An arginine projects from a helix of the toxin HicA, from the Microgenomates group, at a spot where both chains of an antibody Fv meet it. In the starting design, the light chain offers it a salt bridge and the heavy chain a backbone hydrogen bond.

The target sequence: MSKLPFLKSREVLSLLFACGFEKVCTTGSHIRLRKGKHLVTVAFHSKGSIPVGTLKSIIRQSGLTQEEFFKRKP

The starting design: VH: QVQLVQSGAEVKKPGASVKVSCKASGYTLTEYDLHWVRQAPGQGLEWMGWIYARFGVTNYAQKVQGRVTMTADTSTSTAYMDLRSLRSDDTAVYYCARQDESGYFDVWGQGTTVTVSS VL: DIVMTQTPLSLSVTPGQPASISCKSSQSLLLVENVYVLYWYLQKPGQPPQLLIYEASNRASGVPDRFSGSGSGTDFTLKISRVEAEDVGIYYCMQGLNGKWTFGQGTKVEIK

Predicted starting complex, target first:
């Protein structure tokens, strides 16, 4: 059973950028990113960690496995 | 106090590789992205890439993609930048820098001079 | 890659007079509403760069209020209201929007 870490919005964006996502637009505090057919929306907050359920949703929207998102490679 | 201390100057021939180290103290290396920035003599700053040591995730500048590898050893709090297939225009001072929560580079290493001469 | 273009590349300023440096990006640096991923650094001779301005307009801790940043979208400006001898060096703008970072060419500021 893999436990997701607590990440700040900026860290989530860094991981998405490293996975090849690019920002396509912004509405208020919401940033939309794309890689191919996959669209991900991140609500950006300068304070605090993203709730784990939100991070789970972001990873699902990305089309990546959790291992791919965190670049976990034994 | 937060500090980044880099390895000493290197002199290399074209075609060789160089590995510069950056030892972090006063903070936990896995909590911040670490960047590498170089500066050729008399030239401007050039970003090379970053590593997020917690997961070993990297992102490289297009210009050095394929020639650079950035790594971290969390047990020694040390990051490394390995640049291969050196050319004379790789002659520069190489800096490591920590990215703050506000996105700027708040702590810089002292710089490592790498000279590539034929 | 996002290209950062600084003008002028060199400034010679009489002490006590204002200076202004422009930085233009090849695309908007907006991250979220009113937050731009644009930074200004000063590099004094023989030193690593030091931060002056973050997110286009916020002064870093310890930076004198004679330094101000402004701009939005693709057009940004650093102003020094009264240049002092300690302000000599090379000024860089930097962006970090898409997980890749680029610097402007630098602006050398000298006292004449």
């Amino acid at each position: 059973m893999s436990k997701l870490p607590f990440l700040k919005s900026r860290e989530v964006l860094s991981l998405l950028f490293a996975c090849g996502f690019e920002k396509v637009c912004t509405t208020g505090s919401h940033i939309r990113l794309r890689k191919g057919k996959h669209l991900v929306t991140v609500a950006f907050h300068s304070k605090g960690s993203i709730p784990v359920g939100t991070l789970k949703s972001i990873i699902r929207q990305s089309g990546l496995t959790q291992e791919e998102f965190f670049k976990r490679k034994p | 106090q937060v500090q980044l201390v880099q390895s000493g100057a290197e002199v290399k021939k074209p075609g060789a590789s160089v590995k510069v180290s950056c030892k972090a103290s006063g903070y936990t290396l896995t909590e911040y992205d670490l960047h590498w920035v170089r500066q050729a003599p008399g030239q401007g700053l050039e970003w090379m890439g970053w590593i997020y040591a917690r997961f070993g995730v990297t992102n490289y500048a297009q210009k050095v993609q394929g020639r650079v590898t950035m790594t971290a050893d969390t047990s020694t709090s040390t990051a490394y930048m390995d640049l291969r297939s050196l050319r004379s225009d790789d002659t520069a001072v190489y800096y490591c820098a920590r990215q703050d929560e506000s996105g700027y580079f708040d702590v810089w290493g002292q710089g490592t001079t790498v000279t590539v001469s034929s | 890659d996002i290209v950062m273009t600084q003008t002028p590349l060199s400034l010679s300023v009489t002490p006590g007079q204002p200076a202004s440096i422009s930085c233009k990006s090849s695309q908007s640096l907006l991250l979220v509403e009113n937050v731009y991923v644009l930074y200004w650094y000063l590099q004094k001779p023989g030193q690593p760069p030091q931060l002056l301005i973050y997110e286009a307009s916020n002064r870093a801790s310890g930076v004198p209020d004679r330094f101000s940043g402004s701009g939005s979208g693709t057009d940004f400006t650093l102003k020094i209201s009264r240049v002092e001898a300690e302000d000599v060096g090379i000024y860089y703008c930097m962006q970090g929007l898409n997980g890749k970072w680029t610097f402007g060419q630098g602006t050398k500021v000298e006292i004449k």

Numbering runs sequentially along each chain, not by an antibody scheme. The structures are predictions, and every outcome comes from scoring a modelled interface, with no experiment to confirm it.

## Heavy-chain D33H

What does histidine do in place of this CDR-H1 aspartate? Predicted binding is far stronger, and D33H is kept. The aspartate hydrogen-bonds to target S14; histidine preserves that bond and also rests against the serine. Nearby, heavy-chain R54 gains a salt bridge to target E11, and heavy-chain F55 reaches target L7. The ring probably fits the helix surface more closely, and removing a negative charge may also help.

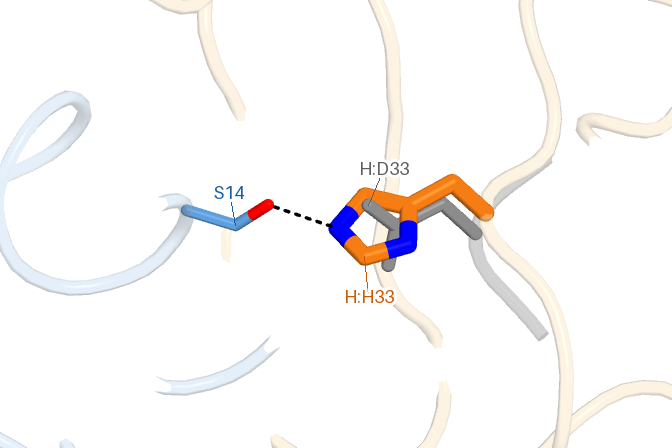
Heavy-chain D33H beside target S14, with the old side chain gray, the new one orange and target residues blue. Here and below, any dashes link polar atoms that lie close in one sampled model; only those that persist from model to model count as bonds in the text.

## Light-chain N98L

How does leucine fare at this CDR-L3 position? N98L is predicted to be tolerated, without gain, so asparagine stays. It only grazes target F17 and K23, whereas leucine settles against K23. The mutant also loses the salt bridge from heavy-chain R54 to target E11.

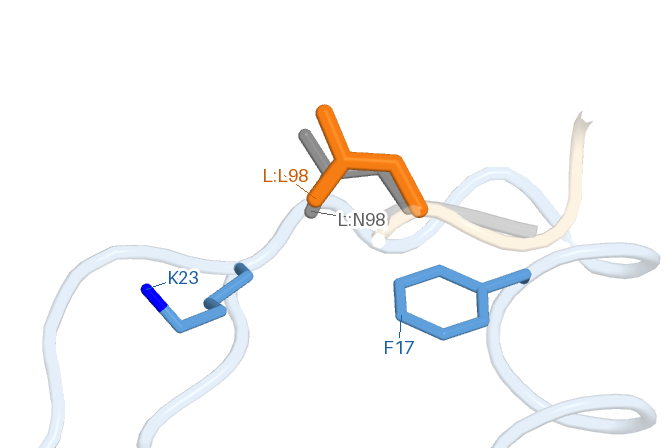
Light-chain N98L with target F17 and K23.

## Light-chain G99R

What if the neighbouring glycine becomes arginine? The modelled interface deteriorates. Glycine hardly reaches target F17, while arginine lies against it and forms a salt bridge with target E22. However, heavy-chain R54 loses its bonds to target E11 and the F6 backbone, and heavy-chain F55 leaves target L7. Accommodating arginine may shift the antibody at the heavy chain's expense.

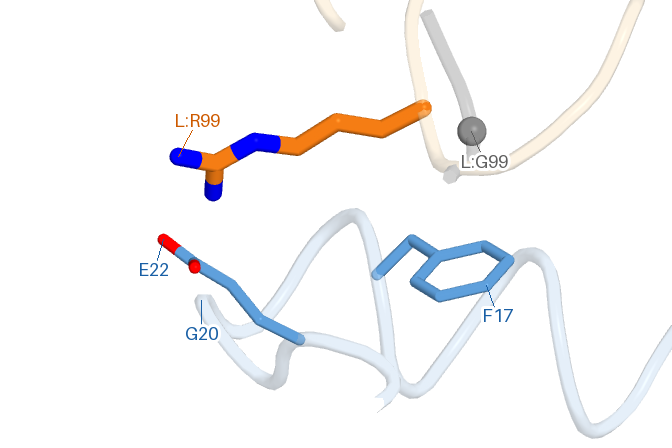
Light-chain G99R with target F17, G20 and E22.

## Light-chain N98W

Does tryptophan suit position 98? N98W is expected to be a weaker binder than the best design so far. It turns asparagine's glancing contacts with target F17 and K23 into close packing, but light-chain L97 loses its hold on K23. Since leucine is tolerated here, the larger ring may be crowding its neighbour.

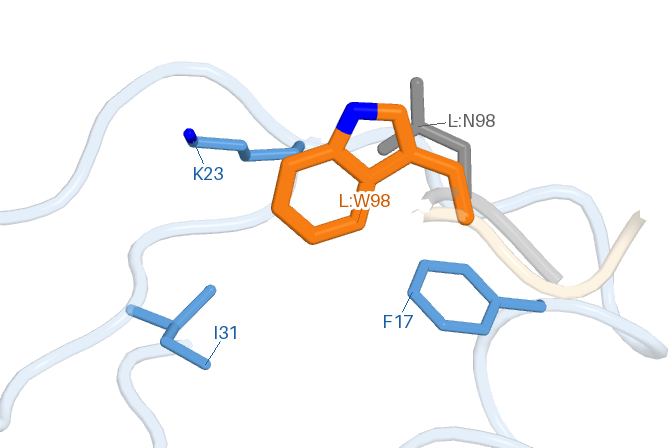
Light-chain N98W with target F17, K23 and I31.

## Heavy-chain S102G

What happens when this CDR-H3 serine loses its side chain? Predicted binding is about the same, and S102G is not carried forward. Serine brushes target R10, whereas glycine makes a backbone hydrogen bond to it, and heavy-chain E101 gains packing against target K8. These additions bring no clear benefit.

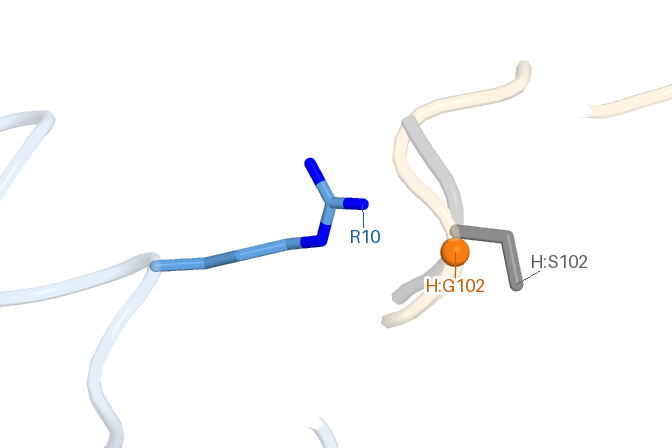
Heavy-chain S102G with target R10.

## Heavy-chain E101R

How does CDR-H3 respond to a charge reversal? E101R is predicted to be damaging. The backbone hydrogen bond to target R10 survives, but glutamate's salt bridge with target K8 gives way to adjacent positive charges, which probably repel. Heavy-chain R54 also loses its pairing with target E11.

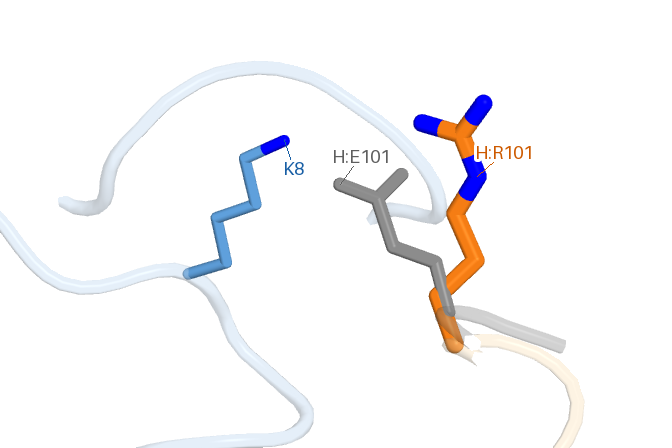
Heavy-chain E101R with target K8.

## Light-chain V32A

What comes of trimming this CDR-L1 valine to alanine? The modelled interface improves, and V32A joins heavy-chain D33H in the best design so far. Valine sits against target S29, I31 and F44; alanine retains only F44, and the salt bridge between heavy-chain R54 and target E11 disappears. The contacts do not explain the gain, though a smaller side chain might let the loop sit more comfortably.

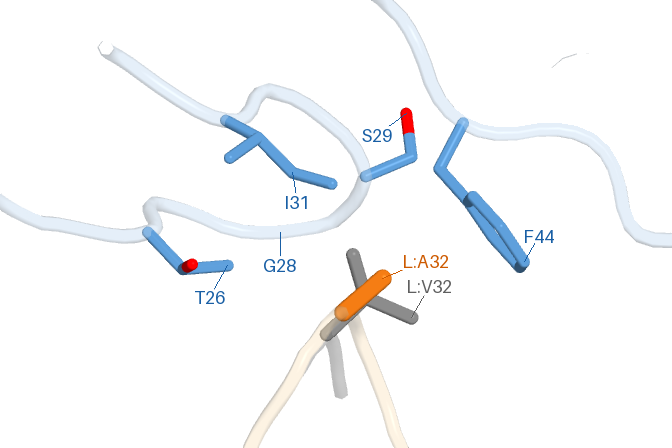
Light-chain V32A with target T26, G28, S29, I31 and F44.

## Heavy-chain V57W

How does a large ring compare with this CDR-H2 valine? V57W is inferior by the score. Valine contacts target L15 and K71. Tryptophan keeps L15 but trades K71 for F70 and R72, suggesting that the compact side chain is a better match for this surface.

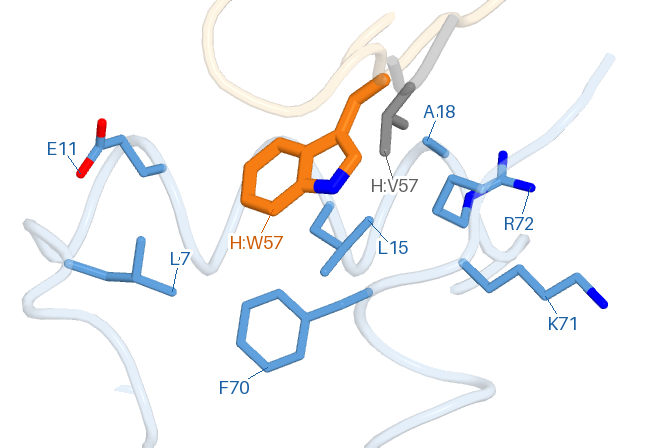
Heavy-chain V57W with target residues including L15, F70, K71 and R72.

## Heavy-chain F55W

What about enlarging the nearby phenylalanine? Predicted binding is weaker with F55W. Phenylalanine nestles among target P5, L7, L15 and F70, a hydrophobic patch. Tryptophan keeps these partners and adds target R72, but heavy-chain R54 loses its hydrogen bond to the target F6 backbone. The extra bulk may nudge CDR-H2 out of position.

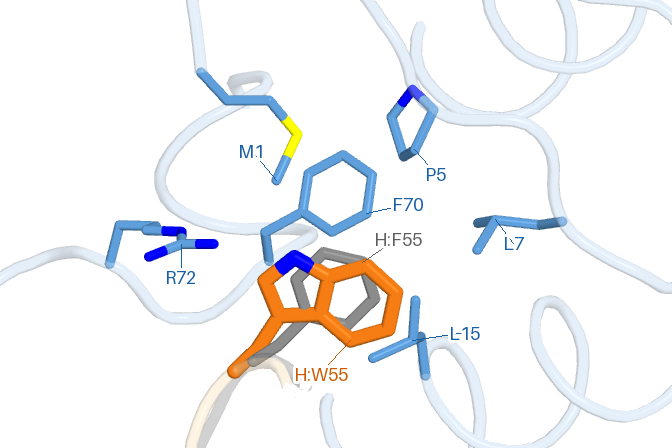
Heavy-chain F55W with target M1, P5, L7, L15, F70 and R72.

## Heavy-chain E101L

Can uncharged leucine stand in for the CDR-H3 glutamate? The E101L mutant is expected to be a weaker binder. It keeps the backbone hydrogen bond to target R10 but gives up the salt bridge to K8. Heavy-chain R54 swaps its bond to the target F6 backbone for a salt bridge with E11, and light-chain N98 gains a hydrogen bond to the target K23 backbone. With both leucine and arginine falling short, the negative charge itself appears valuable.

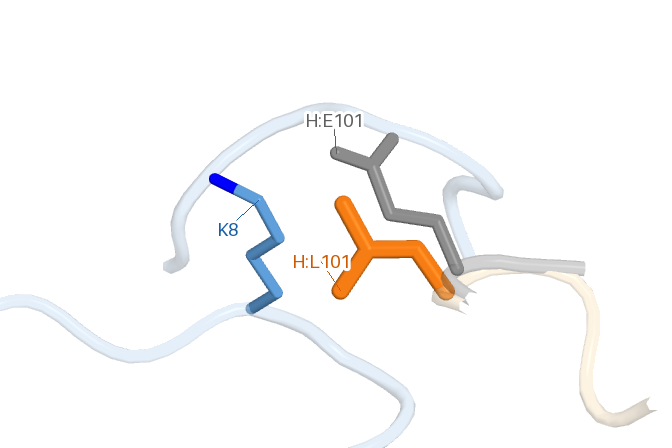
Heavy-chain E101L with target K8.

## Heavy-chain Y52N

What does a small polar residue do in place of this CDR-H2 tyrosine? With Y52N, the modelled interface deteriorates. Tyrosine lies against target E11 and hydrogen-bonds to it, while asparagine finds no lasting partner. Heavy-chain H33 also loses its grip on target S14, and heavy-chain R54 its bond to the target F6 backbone, so the ring may help seat its neighbours.

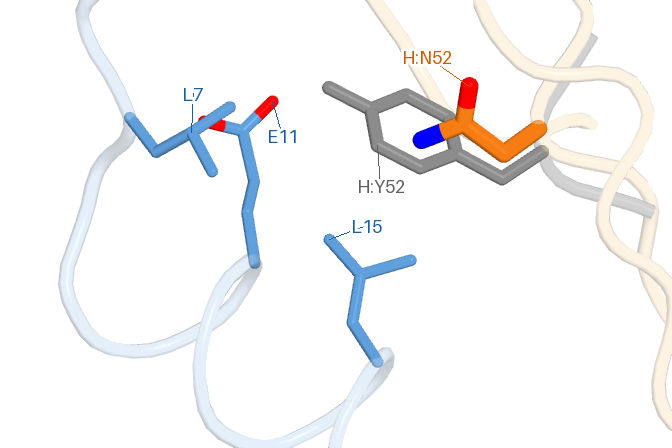
Heavy-chain Y52N with target L7, E11 and L15.

## Heavy-chain Y52W

And tryptophan at the same position? Y52W is predicted to be advantageous and is carried forward. It gives up tyrosine's hydrogen bond to target E11 but still covers that residue and extends onto L7 and L15. Heavy-chain F55 cedes target L15, and heavy-chain R54 loses its bond to the target F6 backbone. Together with the asparagine result, this suggests that broad nonpolar coverage matters more here than a hydrogen bond.

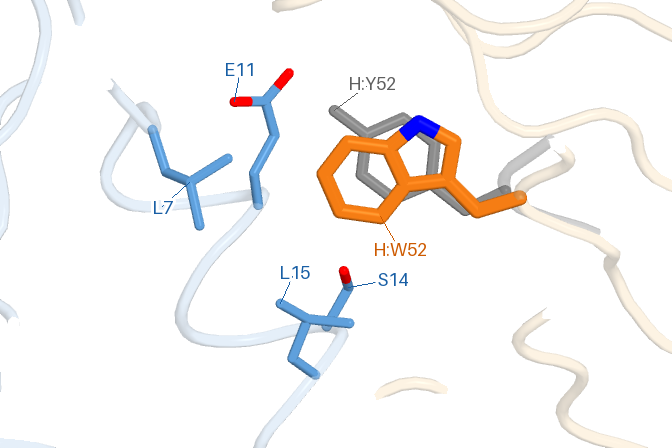
Heavy-chain Y52W with target L7, E11, S14 and L15.

## Light-chain V35I

Does a slightly longer side chain matter at this CDR-L1 position? V35I is level with the best design so far by the score, so valine stays. Valine skims target R10 and F44, and isoleucine makes firmer contact with F44, evidently to little effect.

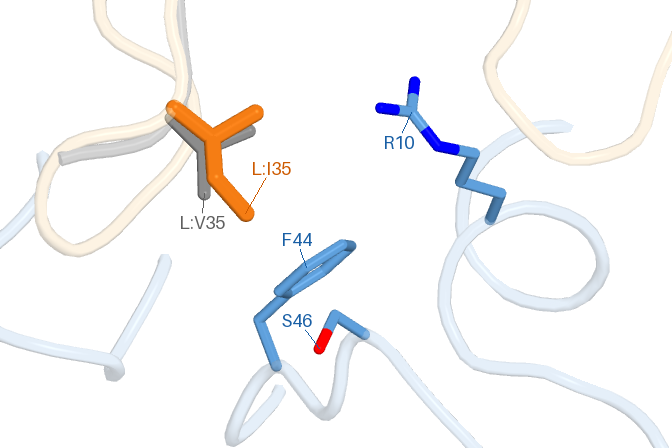
Light-chain V35I with target R10, F44 and S46.

## Heavy-chain S102H

What does histidine bring to this CDR-H3 position? S102H leaves predicted binding essentially unchanged and is not kept. In the best design so far, serine now makes a backbone hydrogen bond to target R10, and histidine does likewise. A contact through the backbone would explain why glycine, serine and histidine perform alike.

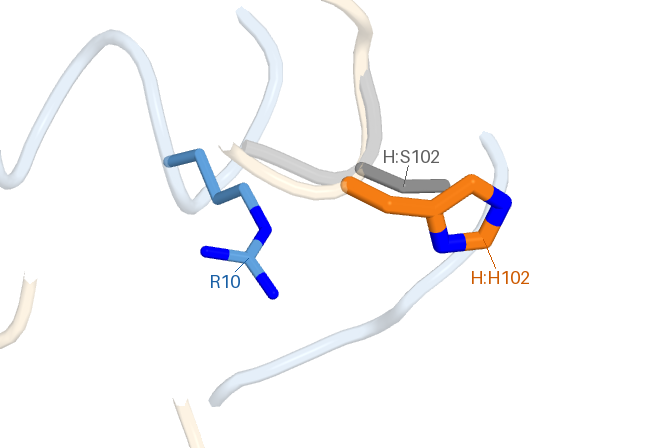
Heavy-chain S102H with target R10.

## Heavy-chain F55E

What if the CDR-H2 phenylalanine becomes glutamate? Predicted binding is far weaker with F55E. Phenylalanine now covers target M1, P5, L7 and F70. Glutamate retains only F70 and adds a salt bridge to target R72. That pairing probably cannot repay the cost of uncovering a hydrophobic patch and placing a charge beside it.

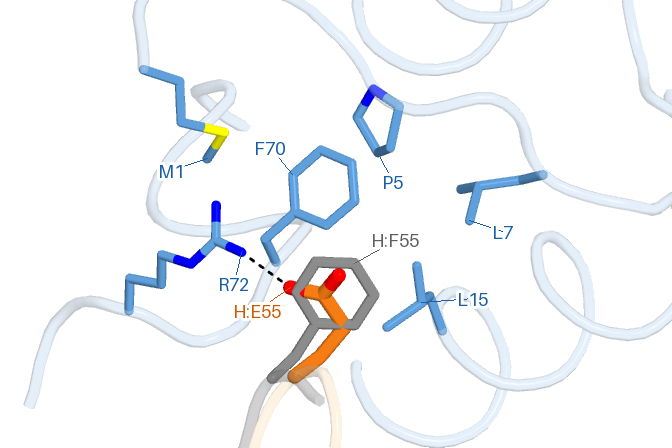
Heavy-chain F55E with target M1, P5, L7, L15, F70 and R72.

## What HicA wants from a binder

The best design overall combines heavy-chain D33H and Y52W with light-chain V32A. It has a confidently modelled interface and is expected to be a far stronger binder than the start.

Its sequence: VH: QVQLVQSGAEVKKPGASVKVSCKASGYTLTEYHLHWVRQAPGQGLEWMGWIWARFGVTNYAQKVQGRVTMTADTSTSTAYMDLRSLRSDDTAVYYCARQDESGYFDVWGQGTTVTVSS VL: DIVMTQTPLSLSVTPGQPASISCKSSQSLLLAENVYVLYWYLQKPGQPPQLLIYEASNRASGVPDRFSGSGSGTDFTLKISRVEAEDVGIYYCMQGLNGKWTFGQGTKVEIK

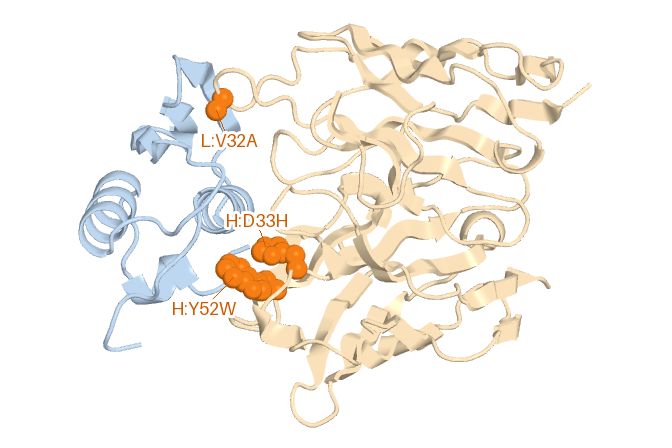
The final complex, with the target pale blue, the binder pale orange and the side chains changed from the start as orange spheres.

The predictions favor aromatic rings over the target helix and its adjoining hydrophobic patch: heavy-chain H33 on target S14, heavy-chain W52 across target L7, E11 and L15, and heavy-chain F55 against target M1, P5, L7 and F70. They also favor a negative charge at heavy-chain 101, opposite target K8. Target R10 is held by light-chain E55, which goes untested, and by the CDR-H3 backbone, with latitude in the side chain at heavy-chain 102.

Compact side chains are preferred at light-chain 32, beside target F44, and at heavy-chain 57, beside target L15 and K71. The predictions argue against a negative charge at heavy-chain 55, a small polar residue at heavy-chain 52, and removing the acid at heavy-chain 101. They also discourage tryptophan at heavy-chain 55 or 57 or light-chain 98, and arginine at light-chain 99, where the added bulk makes new contacts at the cost of existing ones.